# Substitutions in an antibody Fv against UPF0102 protein CL633_03490

The starting design was an antibody Fv modelled against two neighbouring surfaces of the bacterial UPF0102 protein CL633_03490: a helix and a patch of strands and loops. All structures and binding effects were predicted by computation, and none was measured.

Target: MKTIKKQFGDLGEQIAQKYLKKNKYQILEQNFQKPWGEIDIIAKLGNDIIFIEVKTKSAGISDEYGLPEEEVNYWKQKKLIRTAETYLMEKDFSENVNWQIDVIAILLYWQTRKAKLRHLKNAVY

Starting design: VH: QITLKESGPTLVKPTQTLTLTCTVSGFEVSYYNLHWIRQPPGKALEWLGVIQQNGKKHYNAAFMSRLTITKDNSKNQVVLTMNNMDPVDTATYYCARGRGLLFRIKYWGQGTLVTVSS VL: DIQMTQSPSSLSASVGDRVTITCKASQDIRDDLAWYQQKPGKAPKLLIYDASIRATGVPDRFSGSGYGTDFTFTISSLQPEDIATYFCQQDIFKTVTFGQGTKLEIK

Here is the predicted structure of the unmutated complex.
Amino acid sequence: MKTIKKQFGDLGEQIAQKYLKKNKYQILEQNFQKPWGEIDIIAKLGNDIIFIEVKTKSAGISDEYGLPEEEVNYWKQKKLIRTAETYLMEKDFSENVNWQIDVIAILLYWQTRKAKLRHLKNAVY
Amino acid sequence: QITLKESGPTLVKPTQTLTLTCTVSGFEVSYYNLHWIRQPPGKALEWLGVIQQNGKKHYNAAFMSRLTITKDNSKNQVVLTMNNMDPVDTATYYCARGRGLLFRIKYWGQGTLVTVSS
Amino acid sequence: DIQMTQSPSSLSASVGDRVTITCKASQDIRDDLAWYQQKPGKAPKLLIYDASIRATGVPDRFSGSGYGTDFTFTISSLQPEDIATYFCQQDIFKTVTFGQGTKLEIK
């Protein structure tokens, strides 16, 4: 059985995937994991490889928490970049492939059963 | 083939403004962070700053008062402007392609020597 | 700011020798250390990143190790084309500093 926290995370990733497919992204892989890090969603848009970190929060816990302007801290950024480079090597992508790391922030409004989504392109660099 | 090439004046007088242009090939500046780094003769490399793919800029605190980095995505160029040059600013100036907060630079320009003297 | 101190400042060795260069950080930088090779008149070339990982295309005679404040760069068998200056570099947080360099010459 999944915990409540894991159920929120899974819902956030499902919402992110629907958004990505609606916006012409091709999902290549989900939950890519290595000992040094993980990436929630890996997608393709045209010739670009997009690595996506999904952040999910419940609305109404604190007014202090904004959507998606939360910065990914230095150590998380280092792990994301290293894990992305590992994926590109394992899948034999060219060194010249264009790639970026995005953040999708999702705020769940459980009383109205709605979600607010913000897509921060190139958020990790 | 990925290349970066610095161009601009090689001689600048004290107090003048230096402008260097980095022209890139094999990638688009809109997808990468572009750094400026310099090396005084016989001395260590000094990081000057970065313009990120989203246009945000970060400068070394020692230079931030006189340093501007700009980017022109349509020309595939990054420009360094450094005011109030002094003889201690004599160095080889490099542009380089980077990514993220991690400073792991594989692609460097050939560098251009800028001499600051009367 | 974090200071990077390399040792030695210069070094002479023969072809085939094992060469070791050290770099000491003034505070804990974990494994955020890179090693560069720079030949005269050329831009630096990245050899090692994350203290121990060889960059693509770098010969396996080049290696690095360390964690925290003490780092070692090794050339297992010196070749004539390895004449260069070698730099360590840290990039922990938003600070970037380079070591002063080690000039390597062949006898």
């Amino acid at each position: 059985m999944k915990t409540i926290k894991k159920q929120f995370g899974d819902l956030g990733e499902q919402i992110a995937q629907k958004y990505l497919k609606k916006n012409k992204y091709q999902i290549l892989e989900q939950n890519f994991q290595k000992p040094w890090g993980e990436i929630d969603i890996i997608a393709k848009l045209g010739n670009d490889i997009i690595f996506i970190e999904v952040k999910t929060k419940s609305a109404g816990i604190s007014d202090e928490y904004g959507l998606p302007e939360e910065e990914v801290n230095y150590w998380k950024q280092k792990k994301l970049i290293r894990t992305a480079e590992t994926y590109l090597m394992e899948k034999d992508f060219s060194e010249n492939v264009n790639w970026q790391i995005d953040v999708i922030a999702i705020l769940l409004y459980w009383q109205t059963r709605k979600a607010k989504l913000r897509h921060l392109k190139n958020a990790v660099y | 083939q990925i290349t970066l090439k610095e161009s601009g004046p090689t001689l600048v007088k004290p107090t003048q403004t230096l402008t260097l242009t980095c022209t890139v090939s094999g990638f688009e500046v809109s997808y990468y962070n572009l750094h400026w780094i310099r090396q005084p003769p016989g001395k260590a490399l000094e990081w000057l700053g970065v313009i990120q793919q989203n246009g945000k800029k970060h400068y070394n605190a020692a230079f931030m008062s006189r340093l501007t980095i700009t980017k022109d995505n349509s020309k595939n160029q990054v420009v360094l402007t450094m005011n109030n040059m002094d003889p201690v600013d004599t160095a080889t100036y490099y542009c380089a392609r980077g990514r993220g907060l991690l400073f792991r630079i594989k692609y460097w320009g050939q560098g251009t020597l800028v001499t600051v003297s009367s | 700011d974090i200071q990077m101190t390399q040792s030695p400042s210069s070094l002479s060795a023969s072809v085939g020798d094992r060469v070791t260069i050290t770099c000491k950080a003034s505070q804990d930088i974990r494994d955020d250390l890179a090693w560069y090779q720079q030949k005269p008149g050329k831009a630096p070339k990245l050899l090692i990143y994350d203290a121990s990982i060889r960059a693509t295309g770098v010969p396996d005679r080049f290696s690095g190790s360390g964690y925290g404040t003490d780092f070692t760069f090794t050339i297992s068998s010196l070749q004539p084309e390895d004449i260069a200056t070698y730099f360590c570099q840290q990039d922990i947080f938003k600070t970037v500093t380079f070591g002063q360099g080690t000039k390597l010459e062949i006898k």

Numbering is sequential along each chain. Binder residues are labelled heavy or light, and all others belong to the target.

The light chain lay against the helix at Y74, W75 and K78. Heavy CDR-H3 reached I81, E85 and E95, CDR-H1 met D48, V97 and N98, and CDR-H2 covered N122 and Y125. Each mutant was built from the reference, the best design so far, and compared with it.

## 1. Heavy R104Y + light F93Y

Heavy R104 formed a salt bridge with E85, and light F93 rested against Y74 and W75. With these substitutions, predicted binding went down. No reliable pose emerged, although losing the charge pair was a plausible cause.

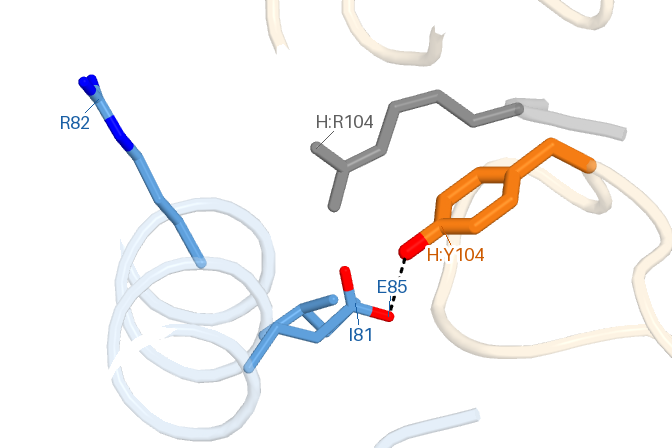
Heavy R104Y near I81, R82 and E85, with the old side chain gray, the new one orange and target residues blue. Here and below, any dashes link polar atoms that lie close in one sampled model; the discussion ignores those that don't recur across predictions.

## 2. Heavy N54L + light R30L

Heavy N54 hydrogen-bonded to Y125, and light R30 lay against W75. When both became leucine, computed binding fell. The binder's placement was uncertain, so contacts could not explain the loss.

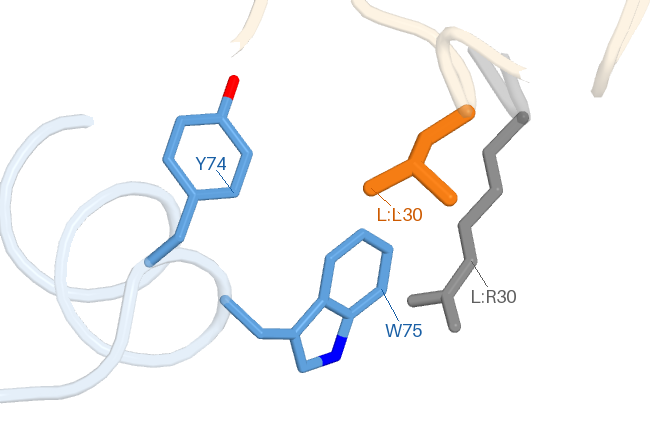
Light R30L near Y74 and W75.

## 3. Heavy Y32R+Q52F + light D32S+K94R

Heavy Y32 hydrogen-bonded to the V97 backbone, and heavy Q52 touched Y125. Light D32 bonded to Y74 and K78, while light K94 had no steady partner. The predicted verdict was a large improvement, and this mutant became the reference.

Heavy R32 bonded to the backbones of both E95 and V97, and heavy F52 met Y125. Light S32 hydrogen-bonded to K78, and light R94 grazed Y74 and Q77. Heavy K56 also engaged Y125, and heavy R99 paired with E95. Arginine's multiple hydrogen-bond donors and phenylalanine's aromatic packing may have helped, but no substitution was isolated.

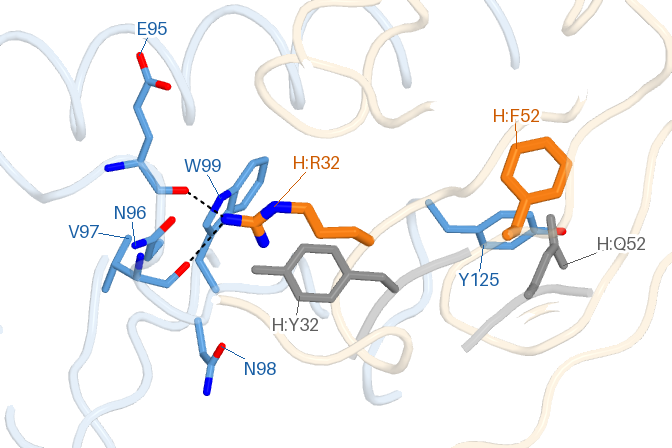
Heavy Y32R+Q52F near E95, V97 and Y125.

## 4. Heavy R32N+Q53L+Y107H + light D91F

Heavy R32 held the E95 and V97 backbones, heavy Q53 bonded to N122, heavy Y107 to E95, and the light D91 backbone to Y74. With these substitutions, the binder was predicted to underperform the reference.

Heavy H107 and light F91 kept their bonds, but heavy N32 lost steady contact and heavy L53 offered only packing. The missing hydrogen bonds probably contributed.

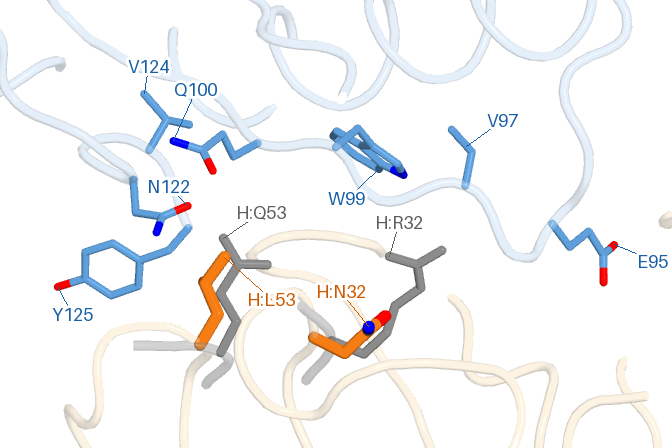
Heavy R32N+Q53L near E95, V97, N122 and Y125.

## 5. Heavy Y31H+R104Q

Heavy Y31 hydrogen-bonded to D48, while heavy R104 paired with E85 close to the positive R82. Against the reference, the modelled hold was neither firmer nor looser.

Heavy H31 bonded to N98 instead, and heavy Q104 had no steady partner. Relief from repulsion may have offset the lost salt bridge.

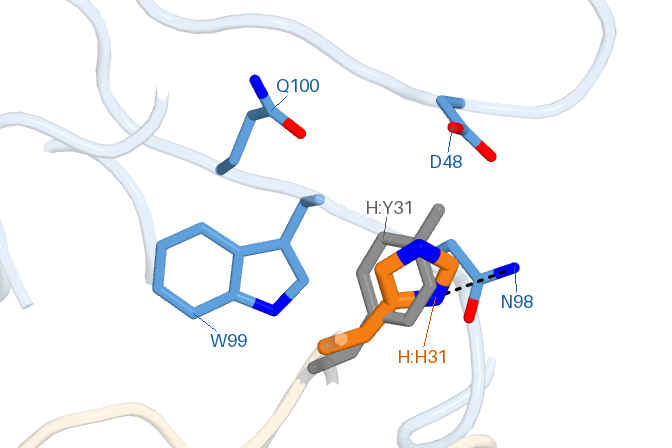
Heavy Y31H near D48 and N98.

## 6. Heavy F52N+L101D

Heavy F52 touched Y125, and heavy L101 nestled among I81, W99 and Y125. With this pair, predicted binding went down.

Heavy N52 still met Y125, but heavy D101 retained only I81, and heavy K56 let go of Y125. A carboxylate probably suited this hydrophobic patch poorly.

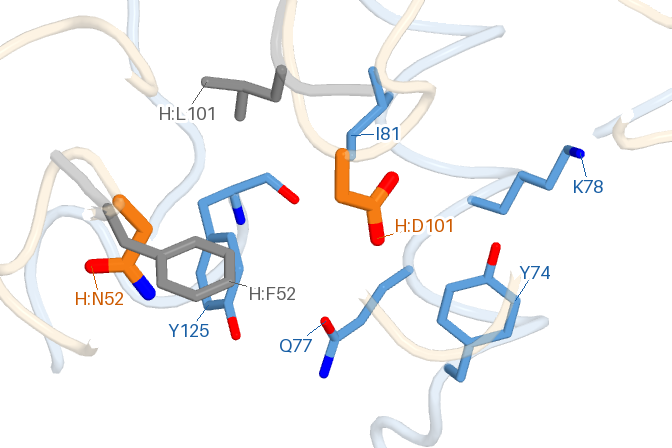
Heavy F52N+L101D near I81 and Y125, with the old binder laid onto the new pose.

## 7. Heavy R32S+R99A

Heavy R32 bonded to the E95 and V97 backbones, and heavy R99 paired with E95. When both were shortened, computed binding fell sharply. No dependable pose resulted, but the small replacements presumably could not reach this loop.

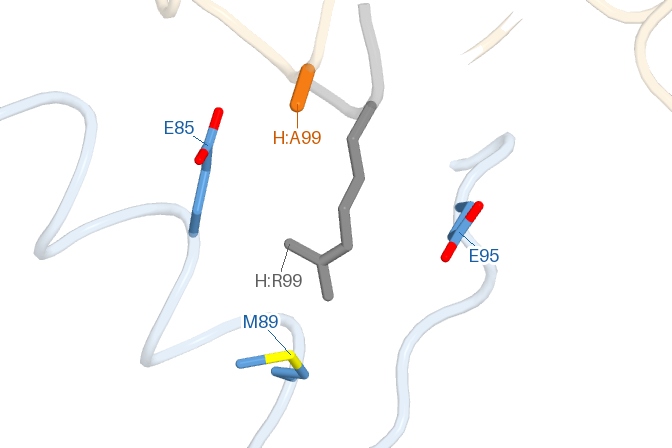
Heavy R99A near E85, M89 and E95, with the mutant laid onto the earlier pose.

## 8. Heavy G26S+G100K + light D31F+F93N

Heavy G26 grazed N96, and heavy G100 grazed E85 and W99. Light D31 paired with R82, and light F93 contacted E71, Y74 and W75. The predicted verdict was weaker binding.

Heavy S26 remained peripheral, and heavy K100 reached I81, W99 and Y125, while heavy L101 lost its backbone bond to E85. Light F31 gave up the salt bridge, and light N93 made only a backbone bond to Y74. These losses apparently outweighed the added packing.

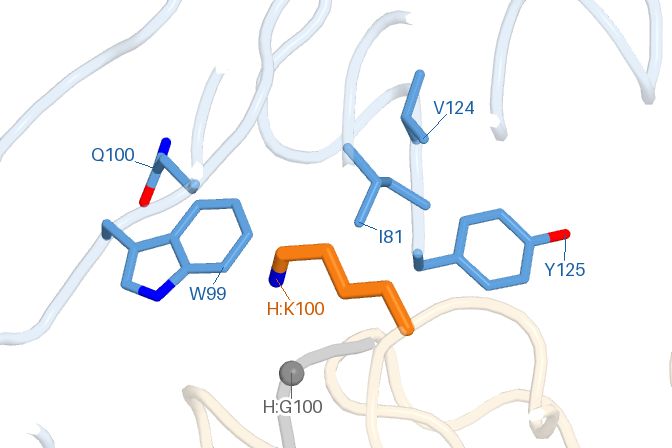
Heavy G100K near I81, W99 and Y125, with the old binder laid onto the new pose.

## 9. Heavy R32S+F52Y+R99S + light S32F

Heavy R32 and R99 held the E95 loop, heavy F52 touched Y125, and light S32 bonded to K78. With these substitutions, the binder was predicted to fall far below the reference. Its pose was unresolved, but removal of the same arginines as in mutant 7 suggested a shared cause.

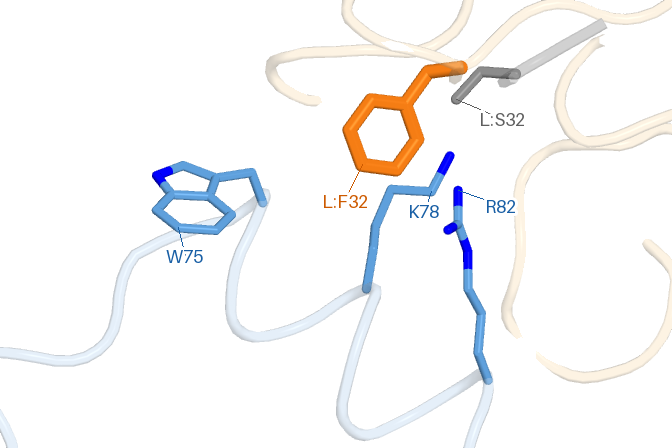
Light S32F near W75, K78 and R82.

## 10. Heavy Q53S + light F93Y

Heavy Q53 bonded to N122 and touched Y125, while light F93 contacted E71, Y74 and W75. Judged against the reference, the modelled hold was about the same.

Heavy S53 kept the N122 bond, and light Y93 contacted and hydrogen-bonded to Y74 and W75. Both seemed to preserve their predecessors' main roles.

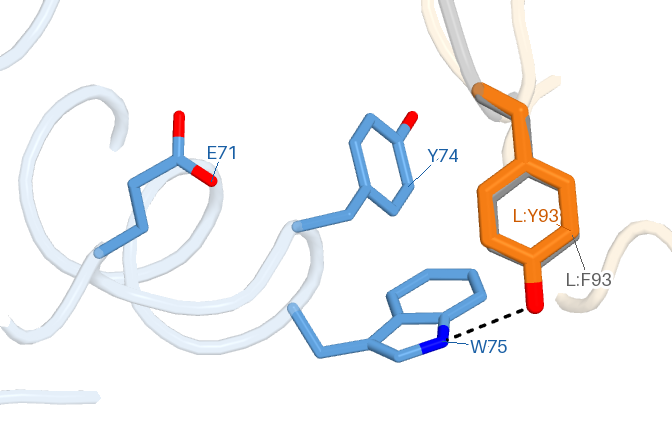
Light F93Y near E71, Y74 and W75.

## 11. Light I92Y+R94L

Light I92 lay against Y74 and W75, and light R94 brushed Y74 and Q77. With this pair, predicted binding dropped steeply. No trustworthy pose emerged, leaving tyrosine's bulk and the lost charge as possible causes.

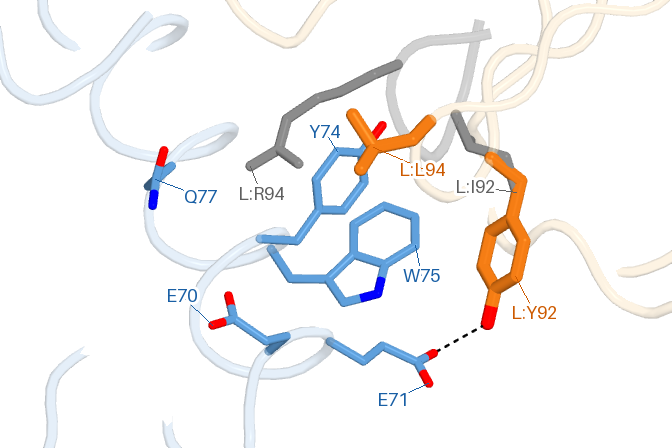
Light I92Y+R94L near Y74, W75 and Q77.

## 12. Heavy K106E + light I92W

Heavy K106 formed a salt bridge with E95, and light I92 touched Y74 and W75. When both were replaced, computed binding went down.

Light W92 kept both aromatic neighbours, but heavy E106 placed a negative charge beside E95. Repulsion was a likely cost, though tryptophan's size may also have mattered.

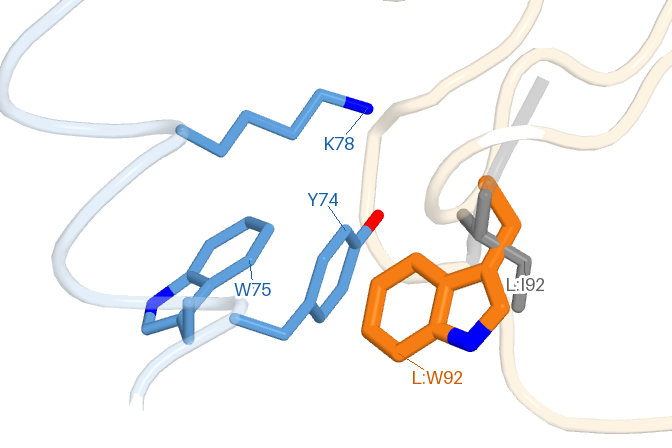
Light I92W near Y74, W75 and K78.

## 13. Heavy N54D+G100Q

Heavy N54 rested on Y125, and heavy G100 skimmed E85 and W99. The predicted verdict was much weaker binding.

Heavy D54 bonded to Y125 and heavy Q100 to W99, yet heavy L101 lost its E85 bond and heavy L102 left K78. Mutant 8 shared both losses, suggesting that replacing this glycine disturbed CDR-H3.

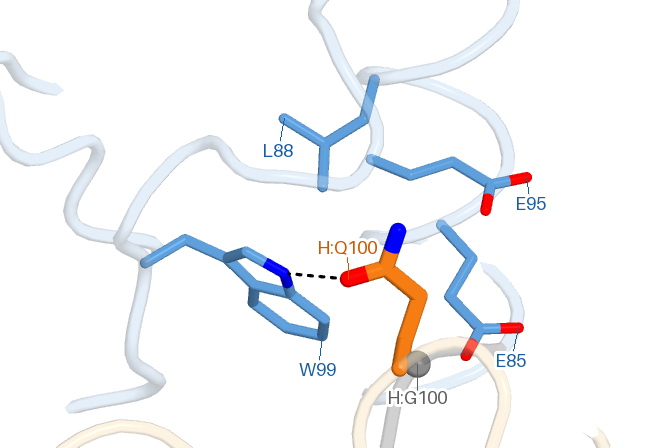
Heavy G100Q near E85 and W99.

## 14. Heavy Y107H + light I92Y

Heavy Y107 hydrogen-bonded to E95, and light I92 contacted Y74 and W75. With this pair in place, the binder was predicted to trail the reference by far.

Heavy H107 scarcely reached E95, light Y92 retained only W75, and light D31 lost R82. Together with mutant 11, this hinted that tyrosine fitted poorly at light 92.

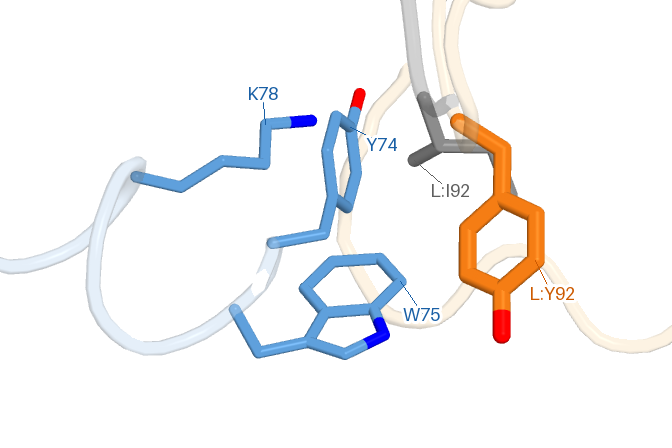
Light I92Y near Y74, W75 and K78.

## 15. Heavy G26Y+K56F + light I92Y+F93Y

Heavy G26 grazed N96, heavy K56 bonded to Y125, and light I92 and F93 covered Y74 and W75. Against the reference, the modelled hold was far looser.

Heavy Y26 stayed peripheral, and heavy F56 touched Y125 without the hydrogen bond. Both new light-chain tyrosines contacted E71, each losing one aromatic partner. Light I92Y was again suspect, though never tested alone.

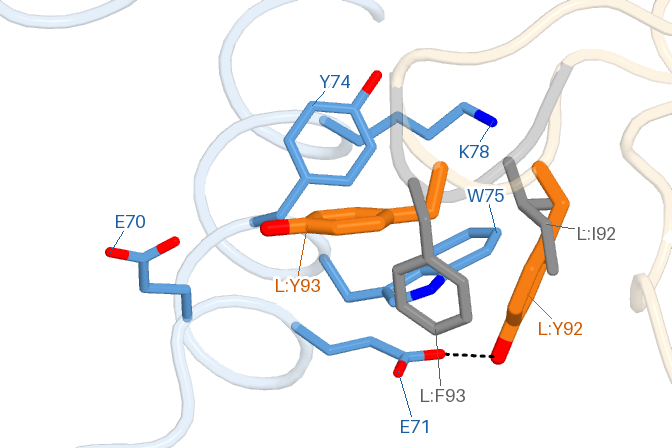
Light I92Y+F93Y near E70, E71, Y74 and W75.

## 16. Heavy Y31W + light I92V

Heavy Y31 bonded to D48 and touched N98, while light I92 contacted Y74 and W75. With these substitutions, predicted binding went up, and the mutant became the reference.

Heavy W31 lost the hydrogen bond but spread across D48, N98, W99 and Q100. Light V92 kept W75, and light D91 gained a salt bridge with K78, although heavy R99 lost its own with E95. The broader ring, the smaller valine or both could explain the gain.

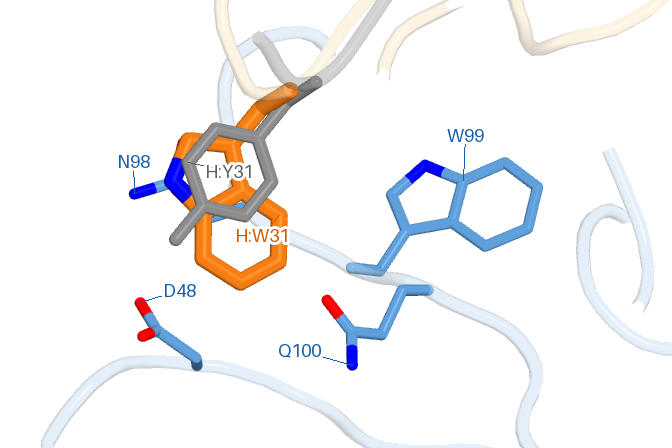
Heavy Y31W near D48, N98, W99 and Q100.

## The resulting design

The best design overall, predicted to bind far better than the start, carried heavy Y31W+Y32R+Q52F and light D32S+I92V+K94R. Its interface was modelled with moderate confidence.

Final design: VH: QITLKESGPTLVKPTQTLTLTCTVSGFEVSWRNLHWIRQPPGKALEWLGVIFQNGKKHYNAAFMSRLTITKDNSKNQVVLTMNNMDPVDTATYYCARGRGLLFRIKYWGQGTLVTVSS VL: DIQMTQSPSSLSASVGDRVTITCKASQDIRDSLAWYQQKPGKAPKLLIYDASIRATGVPDRFSGSGYGTDFTFTISSLQPEDIATYFCQQDVFRTVTFGQGTKLEIK

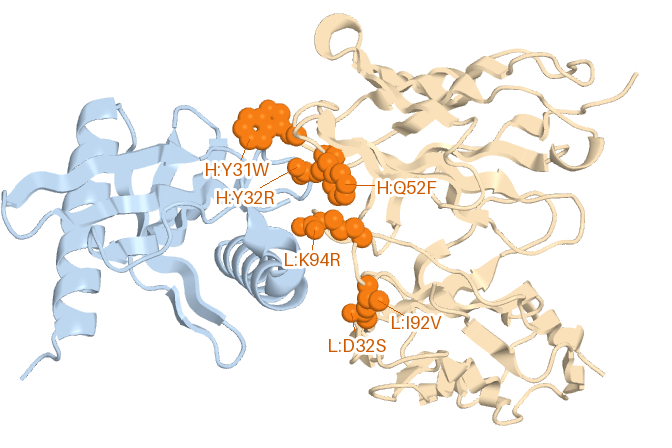
The final complex, with the target pale blue, the binder pale orange and side chains changed from the start as orange spheres.

Because substitutions always came in groups, preferences at single positions remained inferences. On the heavy chain, the predictions favored a broad aromatic at 31 beside N98 and W99, and phenylalanine at 52 with lysine at 56 against Y125. The acidic E95 loop suited cations and hydrogen-bond donors: heavy R32, K106 and Y107. Within CDR-H3, heavy G100 was preferred, followed by leucines facing W99 and I81.

On the light chain, the predictions favored a compact aliphatic residue at 92 and an aromatic at 93 against W75 and Y74, with light D31, D50 and D91 complementing R82 and K78. They disfavored designs that removed both heavy R32 and R99, put acids at heavy 101 or 106, added a long side chain at heavy 100, or placed a bulky aromatic at light 92.